A phenylalanine on one strand of the target, a bacterial BrnT family toxin, offered a nonpolar surface beside an acidic loop. The binder was a 118-residue nanobody whose CDR2 lay across this site. All structures and binding outcomes here were computed, and none was tested by experiment.

Target sequence: MDFEWDEKKELANKKKHGVSFLEASEVFADELSSCVRDPDHSDEEERFLLFGASLKGNFLVVSFTERLETIRIISARPMTRLERNTYEQ

Starting nanobody: QVQLQESGGGLVQAGGSLRLSCAASGTSVSRNKMGWYRQAPGKEREFVATILRIGLTSYADSVKGRFTISRDNAKNTVYLQMNSLKPEDTAVYYCAVPTDRGDDAAYWGQGTQVTVSS

Co-folded model of the target and the binder:
């Protein structure tokens, strides 16, 4: 499973949320992760949200899309308290 | 050329189950995101479920926990297992796959009718 991302977006995301896209990529190996489709108000490429844990145990929400041979990571952030409570049920 | 053929629809009582099939040709279900959509009379077509190329699945809130999308790569077929059916699930169900051309276009099947009686 190969990942790609925009380096400027990754730097901005890390500054804003404290999450690297490398750590975000670890969530794709979480067998307990949950995937939801991002609501489709946009004419843009279809996006998904992945809820899960990094190897360090941080609970993250990862925005991504599928490309032909890669997964493009768009953004990543910590789960809110409400999201974590739902995920841990 | 890509062709998708849905089957398995029918009339079923509320609480019942159906399994829909989408047989694909001209494309590989294992190499593409595959989706199920539905359209009730007088309504816009709505998302039901998808299975990503990498195998992750996603569902509309209205069907989560009741419907399961899966695929059989050997038969080049995608399935939608529908349990605990409700009258509001009544619709024509379509399967879809994105084109290779990099636009937002998708190939659609002809649809299969699902009718859930109360």
């Amino acid at each position: 499973m190969d990942f790609e991302w925009d380096e400027k977006k990754e730097l901005a995301n890390k500054k804003k949320h404290g999450v690297s896209f490398l750590e975000a990529s670890e969530v794709f190996a979480d067998e307990l992760s949950s995937c939801v489709r991002d609501p489709d108000h946009s004419d843009e490429e279809e996006r998904f949200l992945l809820f899960g844990a990094s190897l360090k145990g941080n609970f993250l929400v990862v925005s991504f899309t599928e490309r032909l041979e890669t997964i493009r990571i768009i953004s990543a952030r910590p789960m809110t308290r409400l999201e974590r409570n739902t995920y841990e049920q | 050329q890509v062709q998708l053929q849905e089957s398995g629809g029918g009339l079923v009582q509320a609480g019942g189950s159906l399994r829909l099939s989408c047989a694909a040709s001209g494309t590989s279900v294992s190499r593409n995101k595959m989706g199920w959509y539905r359209q009730a009379p007088g309504k816009e077509r709505e998302f039901v479920a998808t299975i990503l190329r990498i195998g992750l699945t996603s569902y509309a809130d209205s069907v989560k926990g009741r419907f399961t999308i899966s695929r059989d790569n050997a038969k080049n077929t995608v399935y939608l297992q529908m349990n605990s059916l409700k009258p509001e699930d009544t619709a024509v169900y379509y399967c879809a796959v994105p084109t290779d051309r990099g636009d937002d276009a998708a190939y659609w099947g002809q649809g299969t009718q699902v009718t859930v009686s109360s």

Residues are numbered sequentially along each chain, not by an antibody scheme. Swaps always refer to the binder.

## Design 1: K33→G + L52→F

K33 in CDR1 formed a salt bridge with target E46 and rested on that phenylalanine, F48. L52 in CDR2 touched target F48, F64 and E66. With both swaps, the predicted hold was much weaker. No reliable pose emerged, and lost lysine contacts, a bulky ring or both could have been responsible.

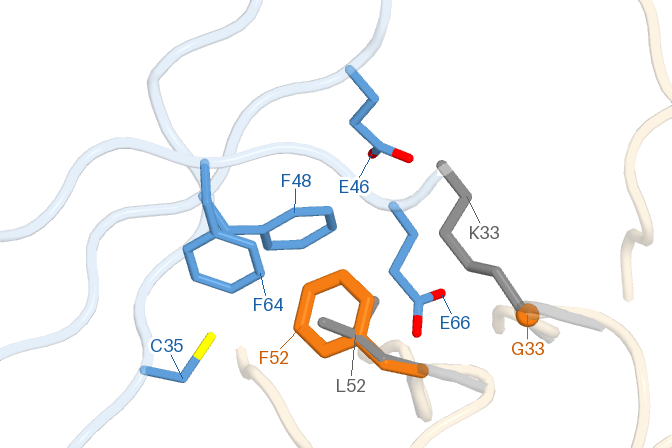
K33→G + L52→F on the earlier pose near target E46, F48 and F64, with old side chains gray, new ones orange and target residues blue. In every panel, a dashed line is a polar contact in that particular model; the discussion ignores those that don't recur across predictions.

## Design 2: R31→E + P98→V

Neither R31 in CDR1 nor P98 in CDR3 touched the target consistently. This form was predicted to perform worse than the starting nanobody and had no dependable pose. Contacts did not explain why, though added negative charge may have suited the acidic site poorly.

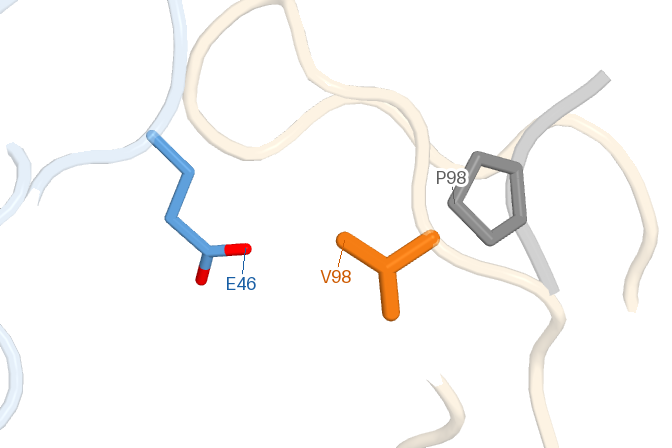
P98→V laid onto the earlier pose, with target E46.

## Design 3: K33→A

This time the lysine that reached target E46 and F48 was replaced alone. The swap was predicted to leave a far poorer binder, with no settled pose. Alanine lacks both charge and reach, suggesting that the position needed one or both.

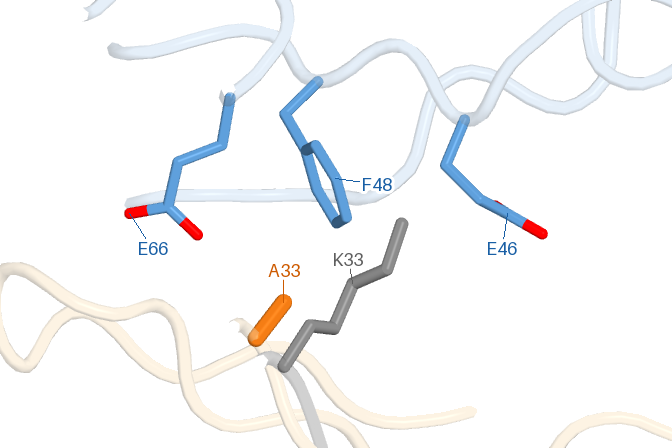
K33→A with target E46, F48 and E66.

## Design 4: I54→L + S58→G

In CDR2, I54 nestled against target M1, F28 and I71 and made a backbone hydrogen bond to E66. S58 touched target C35 and V36 and hydrogen-bonded to the R37 backbone. The computed result was a large loss. The pose was uncertain, and the effect of reshaping one side chain could not be separated from that of removing the other.

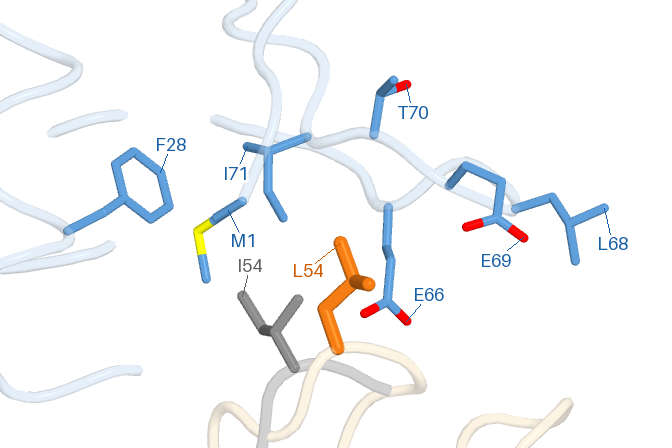
I54→L with target M1, F28, E66 and I71.

## Design 5: L52→Q

L52 lay against target F48, F64 and E66. With glutamine there, the binder was expected to fall far short of the starting nanobody, and it could not be placed reliably. A polar amide was probably a poor partner for two aromatic rings.

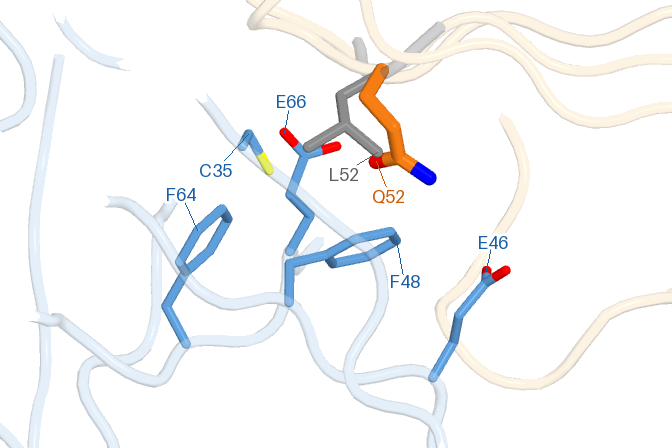
L52→Q with target F48, F64 and E66.

## Design 6: I54→M

I54 met the nonpolar patch of target M1, F28 and I71. The variant's modelled hold was much weaker, with no trustworthy pose. Methionine is also hydrophobic, so isoleucine's compact, branched shape seemed to matter.

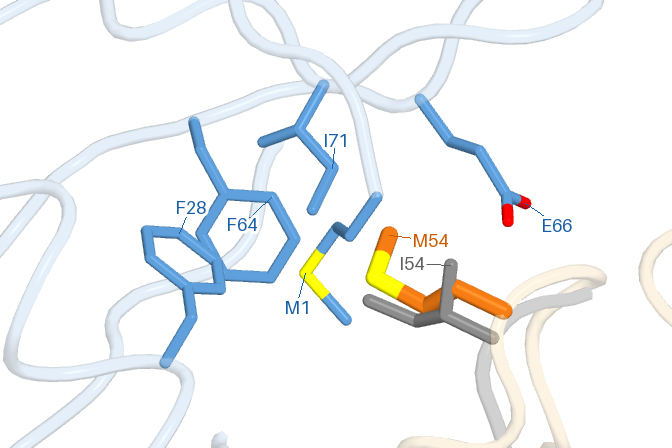
I54→M with target M1, F28 and I71.

## Design 7: L52→E

The leucine touching target F48, F64 and E66 became an acid. This form was predicted to perform far worse, and no clear pose was found. Glutamate would likely have buried a charge against the rings and repelled target E66.

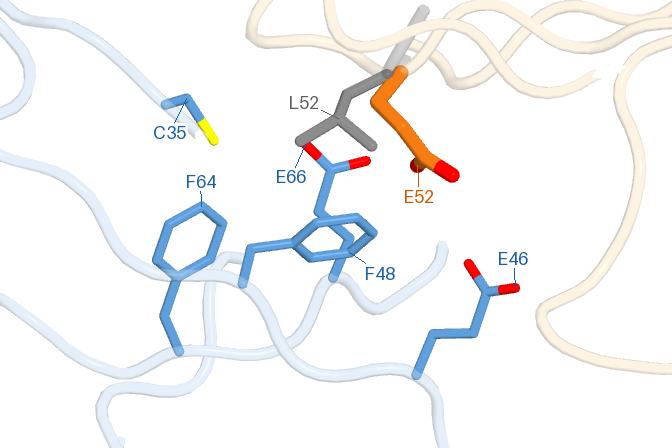
L52→E with target F48, F64 and E66.

## Design 8: G102→P

G102 in CDR3 had no lasting contact with the target. Proline was predicted to make a better binder, and this became the working design.

P102 settled against H41, E45 and E46 in the target's acidic loop. Binder D100 gained a backbone-to-backbone hydrogen bond with target E46, and binder D103 a salt bridge with target R37. Meanwhile, binder K33 left target F48, and binder R53 lost a hydrogen bond to the target's T70 backbone. Proline restricts the backbone, and probably held CDR3 in a shape that matched the loop.

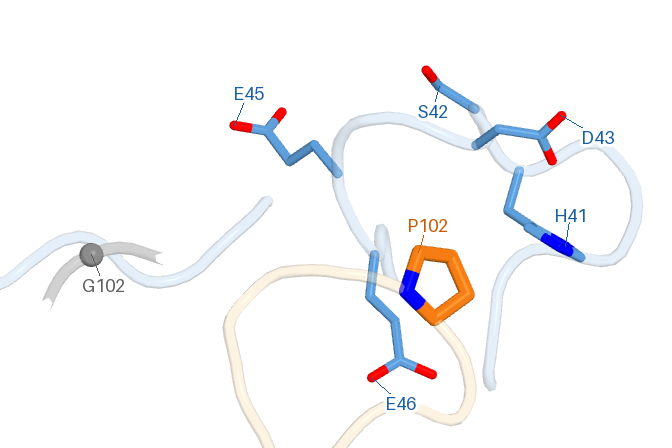
G102→P with target H41, E45 and E46, the old binder laid onto the new pose.

## Design 9: I54→T

I54 still touched target M1, F28 and I71 in the working design. The prediction for threonine was a large loss, without a credible pose. Threonine keeps the branching but is smaller and polar, so shape probably had to come with enough nonpolar bulk.

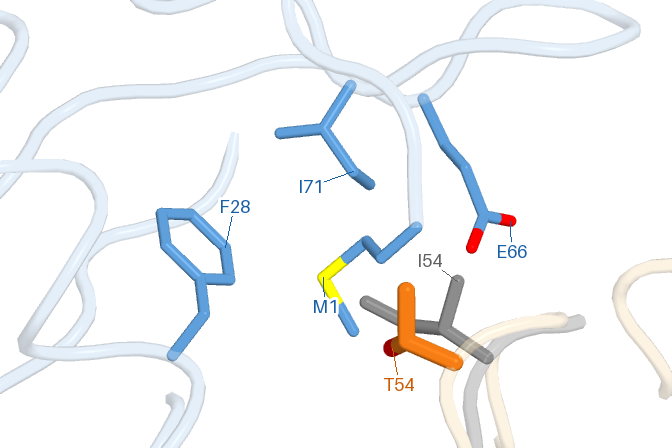
I54→T with target M1, F28 and I71.

## Design 10: P102→D

P102 leaned on target H41, E45 and E46. With aspartate in its place, the binder was expected to trail the working design by a wide margin.

D102 made no stable contact, and the bonds from binder D100 and D103 vanished, although R53 regained the target's T70 backbone. Lost rigidity and repulsion from the acidic loop were both plausible causes.

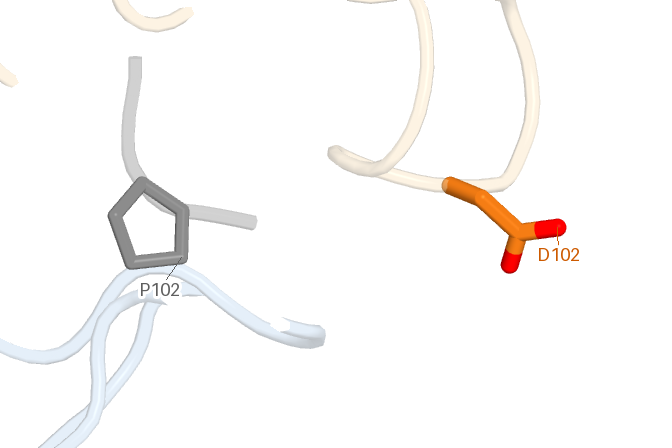
P102→D, the old binder laid onto the new pose, with no target residue near enough to draw.

## Design 11: L52→T + D100→N

L52 rested on target F48 and F64, while D100 in CDR3 bonded to target E46 through the backbone. The predicted hold was much weaker, and the pose was unresolved. Asparagine could in principle keep a backbone bond, making the small, polar threonine the likelier cause, though neither swap was tested alone.

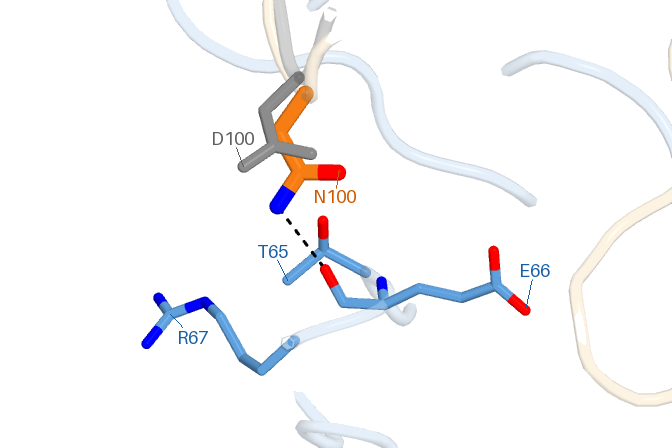
D100→N with target T65, E66 and R67.

## Design 12: I54→G

I54 combined packing on target M1, F28 and I71 with a backbone bond to E66. The glycine form was predicted to perform far worse than the working design.

The backbone bond survived and binder R53 picked up target L68, but the packing at 54 was gone. The side chain thus appeared to supply much of this position's value.

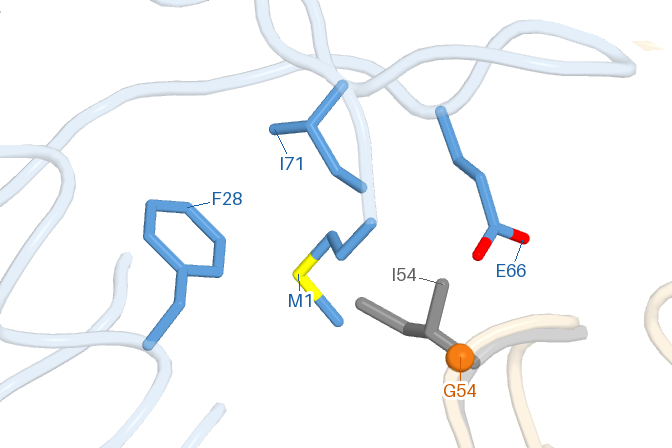
I54→G with target M1, F28, E66 and I71.

## Design 13: L52→M + D100→H

L52 contacted target F48 and F64, and D100 held the backbone of target E46. Together the swaps were predicted to leave a far poorer binder.

Yet M52 kept both rings and reached target E66, H100 kept the backbone bond, and binder L56 gained target F64. These contacts did not account for the drop, and either swap could have caused it.

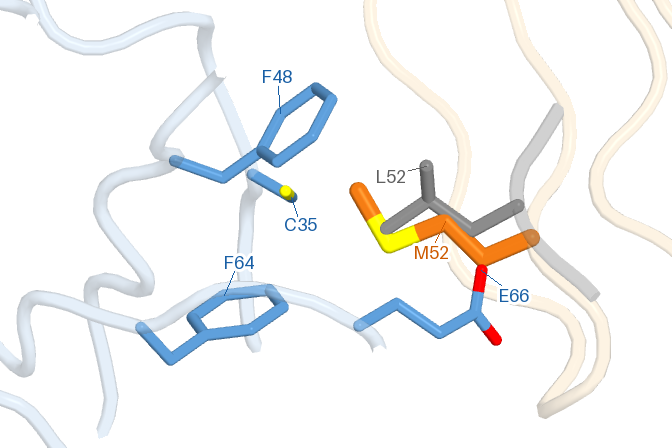
L52→M with target F48, F64 and E66.

## Design 14: K33→R

K33 now had only its salt bridge with target E46. The computed result for arginine was a gain, and the swap joined G102→P in the working design.

R33 packed against target E46 and F48, without the salt bridge. Its longer side chain and flat guanidinium group probably covered the aromatic ring better while keeping positive charge near the acids, neither of which alanine or glycine could do.

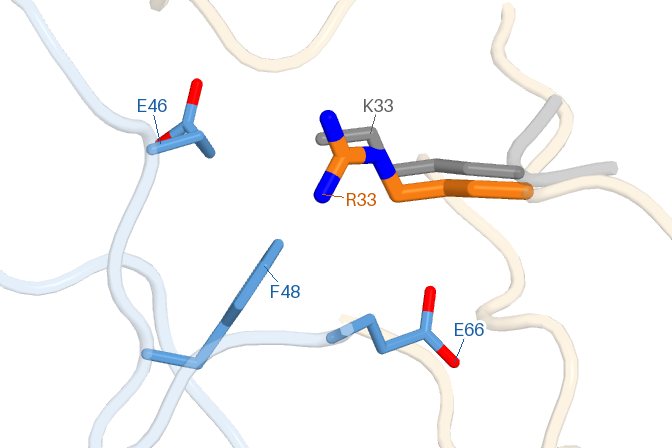
K33→R with target E46, F48 and E66.

## Design 15: S58→T + P98→L

S58 touched target V36 and hydrogen-bonded to the R37 backbone, while P98 had no regular contact. With this pair, the binder was expected to outbind the working design by a wide margin, and both swaps were carried forward.

T58 lost the hydrogen bond but packed on target C35, V36, R37 and F48. L98 stayed out of steady contact. Binder R33 traded its packing on target E46 for a salt bridge with E66, and binder D103 no longer sat close to the like charge of target E46. Threonine's methyl group may have filled space along the strand, and leucine may have reshaped CDR3, but their shares could not be separated.

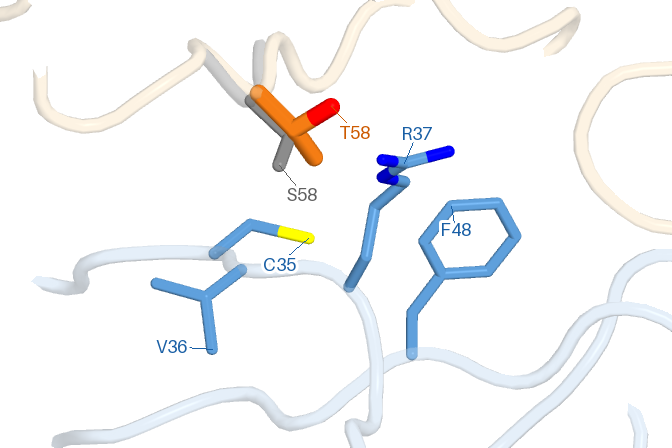
S58→T with target C35, V36, R37 and F48.

## Design 16: R53→V

R53 in CDR2 lay against target E66 and bonded to it through the backbone. The predicted hold with valine was essentially unchanged, so the working design kept arginine.

V53 preserved both contacts and added target L68 and E69. Binder R33 gained a hydrogen bond to the target's E66 backbone, while binder D100 came near the like charge of target E45. The position apparently relied more on its backbone than on its charge.

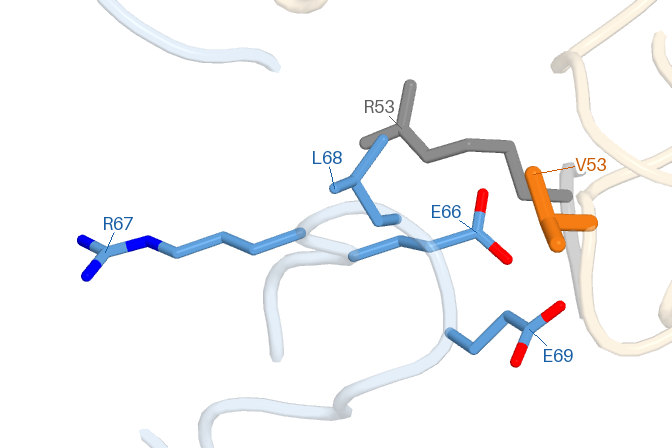
R53→V with target E66, L68 and E69.

## Design 17: R53→K + T58→V

R53 contacted target E66, and T58 lay along target C35, V36, R37 and F48. This form was predicted to perform on a par with the working design, and it was not adopted.

K53 kept the E66 contacts and added a hydrogen bond to the target's R67 backbone. V58 touched the same residues as threonine. The two have similar shapes, suggesting that the hydroxyl was dispensable.

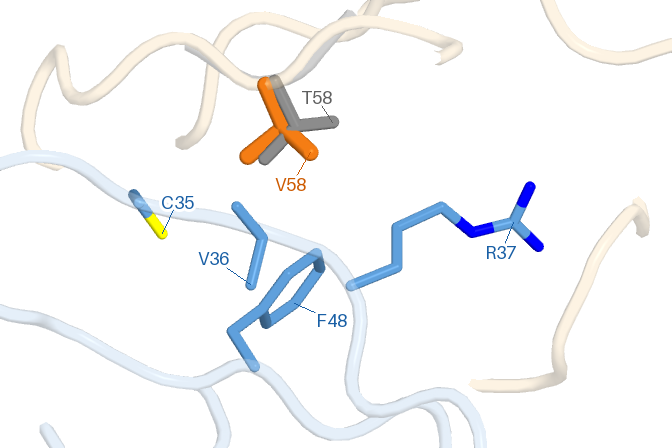
T58→V with target C35, V36, R37 and F48.

## What the predictions favored

The best overall was design 15, carrying K33→R + S58→T + P98→L + G102→P. It had a confidently modelled interface and was predicted to bind far better than the starting nanobody.

Final sequence: QVQLQESGGGLVQAGGSLRLSCAASGTSVSRNRMGWYRQAPGKEREFVATILRIGLTTYADSVKGRFTISRDNAKNTVYLQMNSLKPEDTAVYYCAVLTDRPDDAAYWGQGTQVTVSS

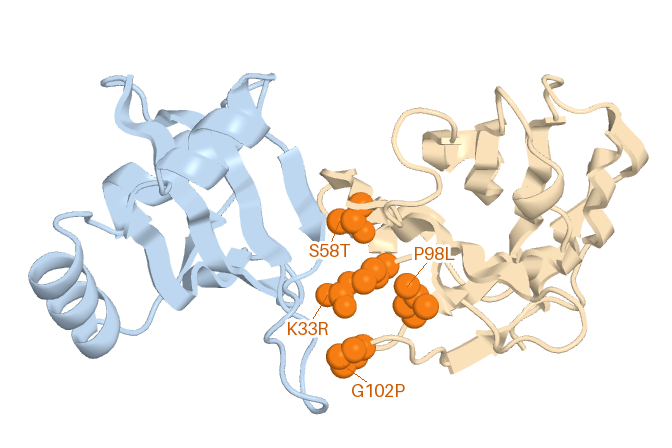
The final complex, with the target pale blue, the binder pale orange and side chains that differ from the start as orange spheres.

The predictions favored a closely fitted nonpolar core in CDR2: leucine at 52 against target F48 and F64, and isoleucine at 54 against target F28 and I71, supported by binder L56. A small branched residue, threonine or valine, suited 58 along the target's C35–R37 strand. Position 53 tolerated varied side chains while its backbone bonded to target E66.

Around that core, they favored arginine at 33, reaching target F48 and E66, and proline at 102 against the acidic loop. With the proline came binder D100's backbone bond to target E46 and D103's salt bridge to target R37. Leucine at 98 was supported only together with T58.

The changes to avoid were a short side chain at 33, polar or acidic residues at 52, aspartate at 102, and smaller or differently shaped residues at 54, even hydrophobic ones.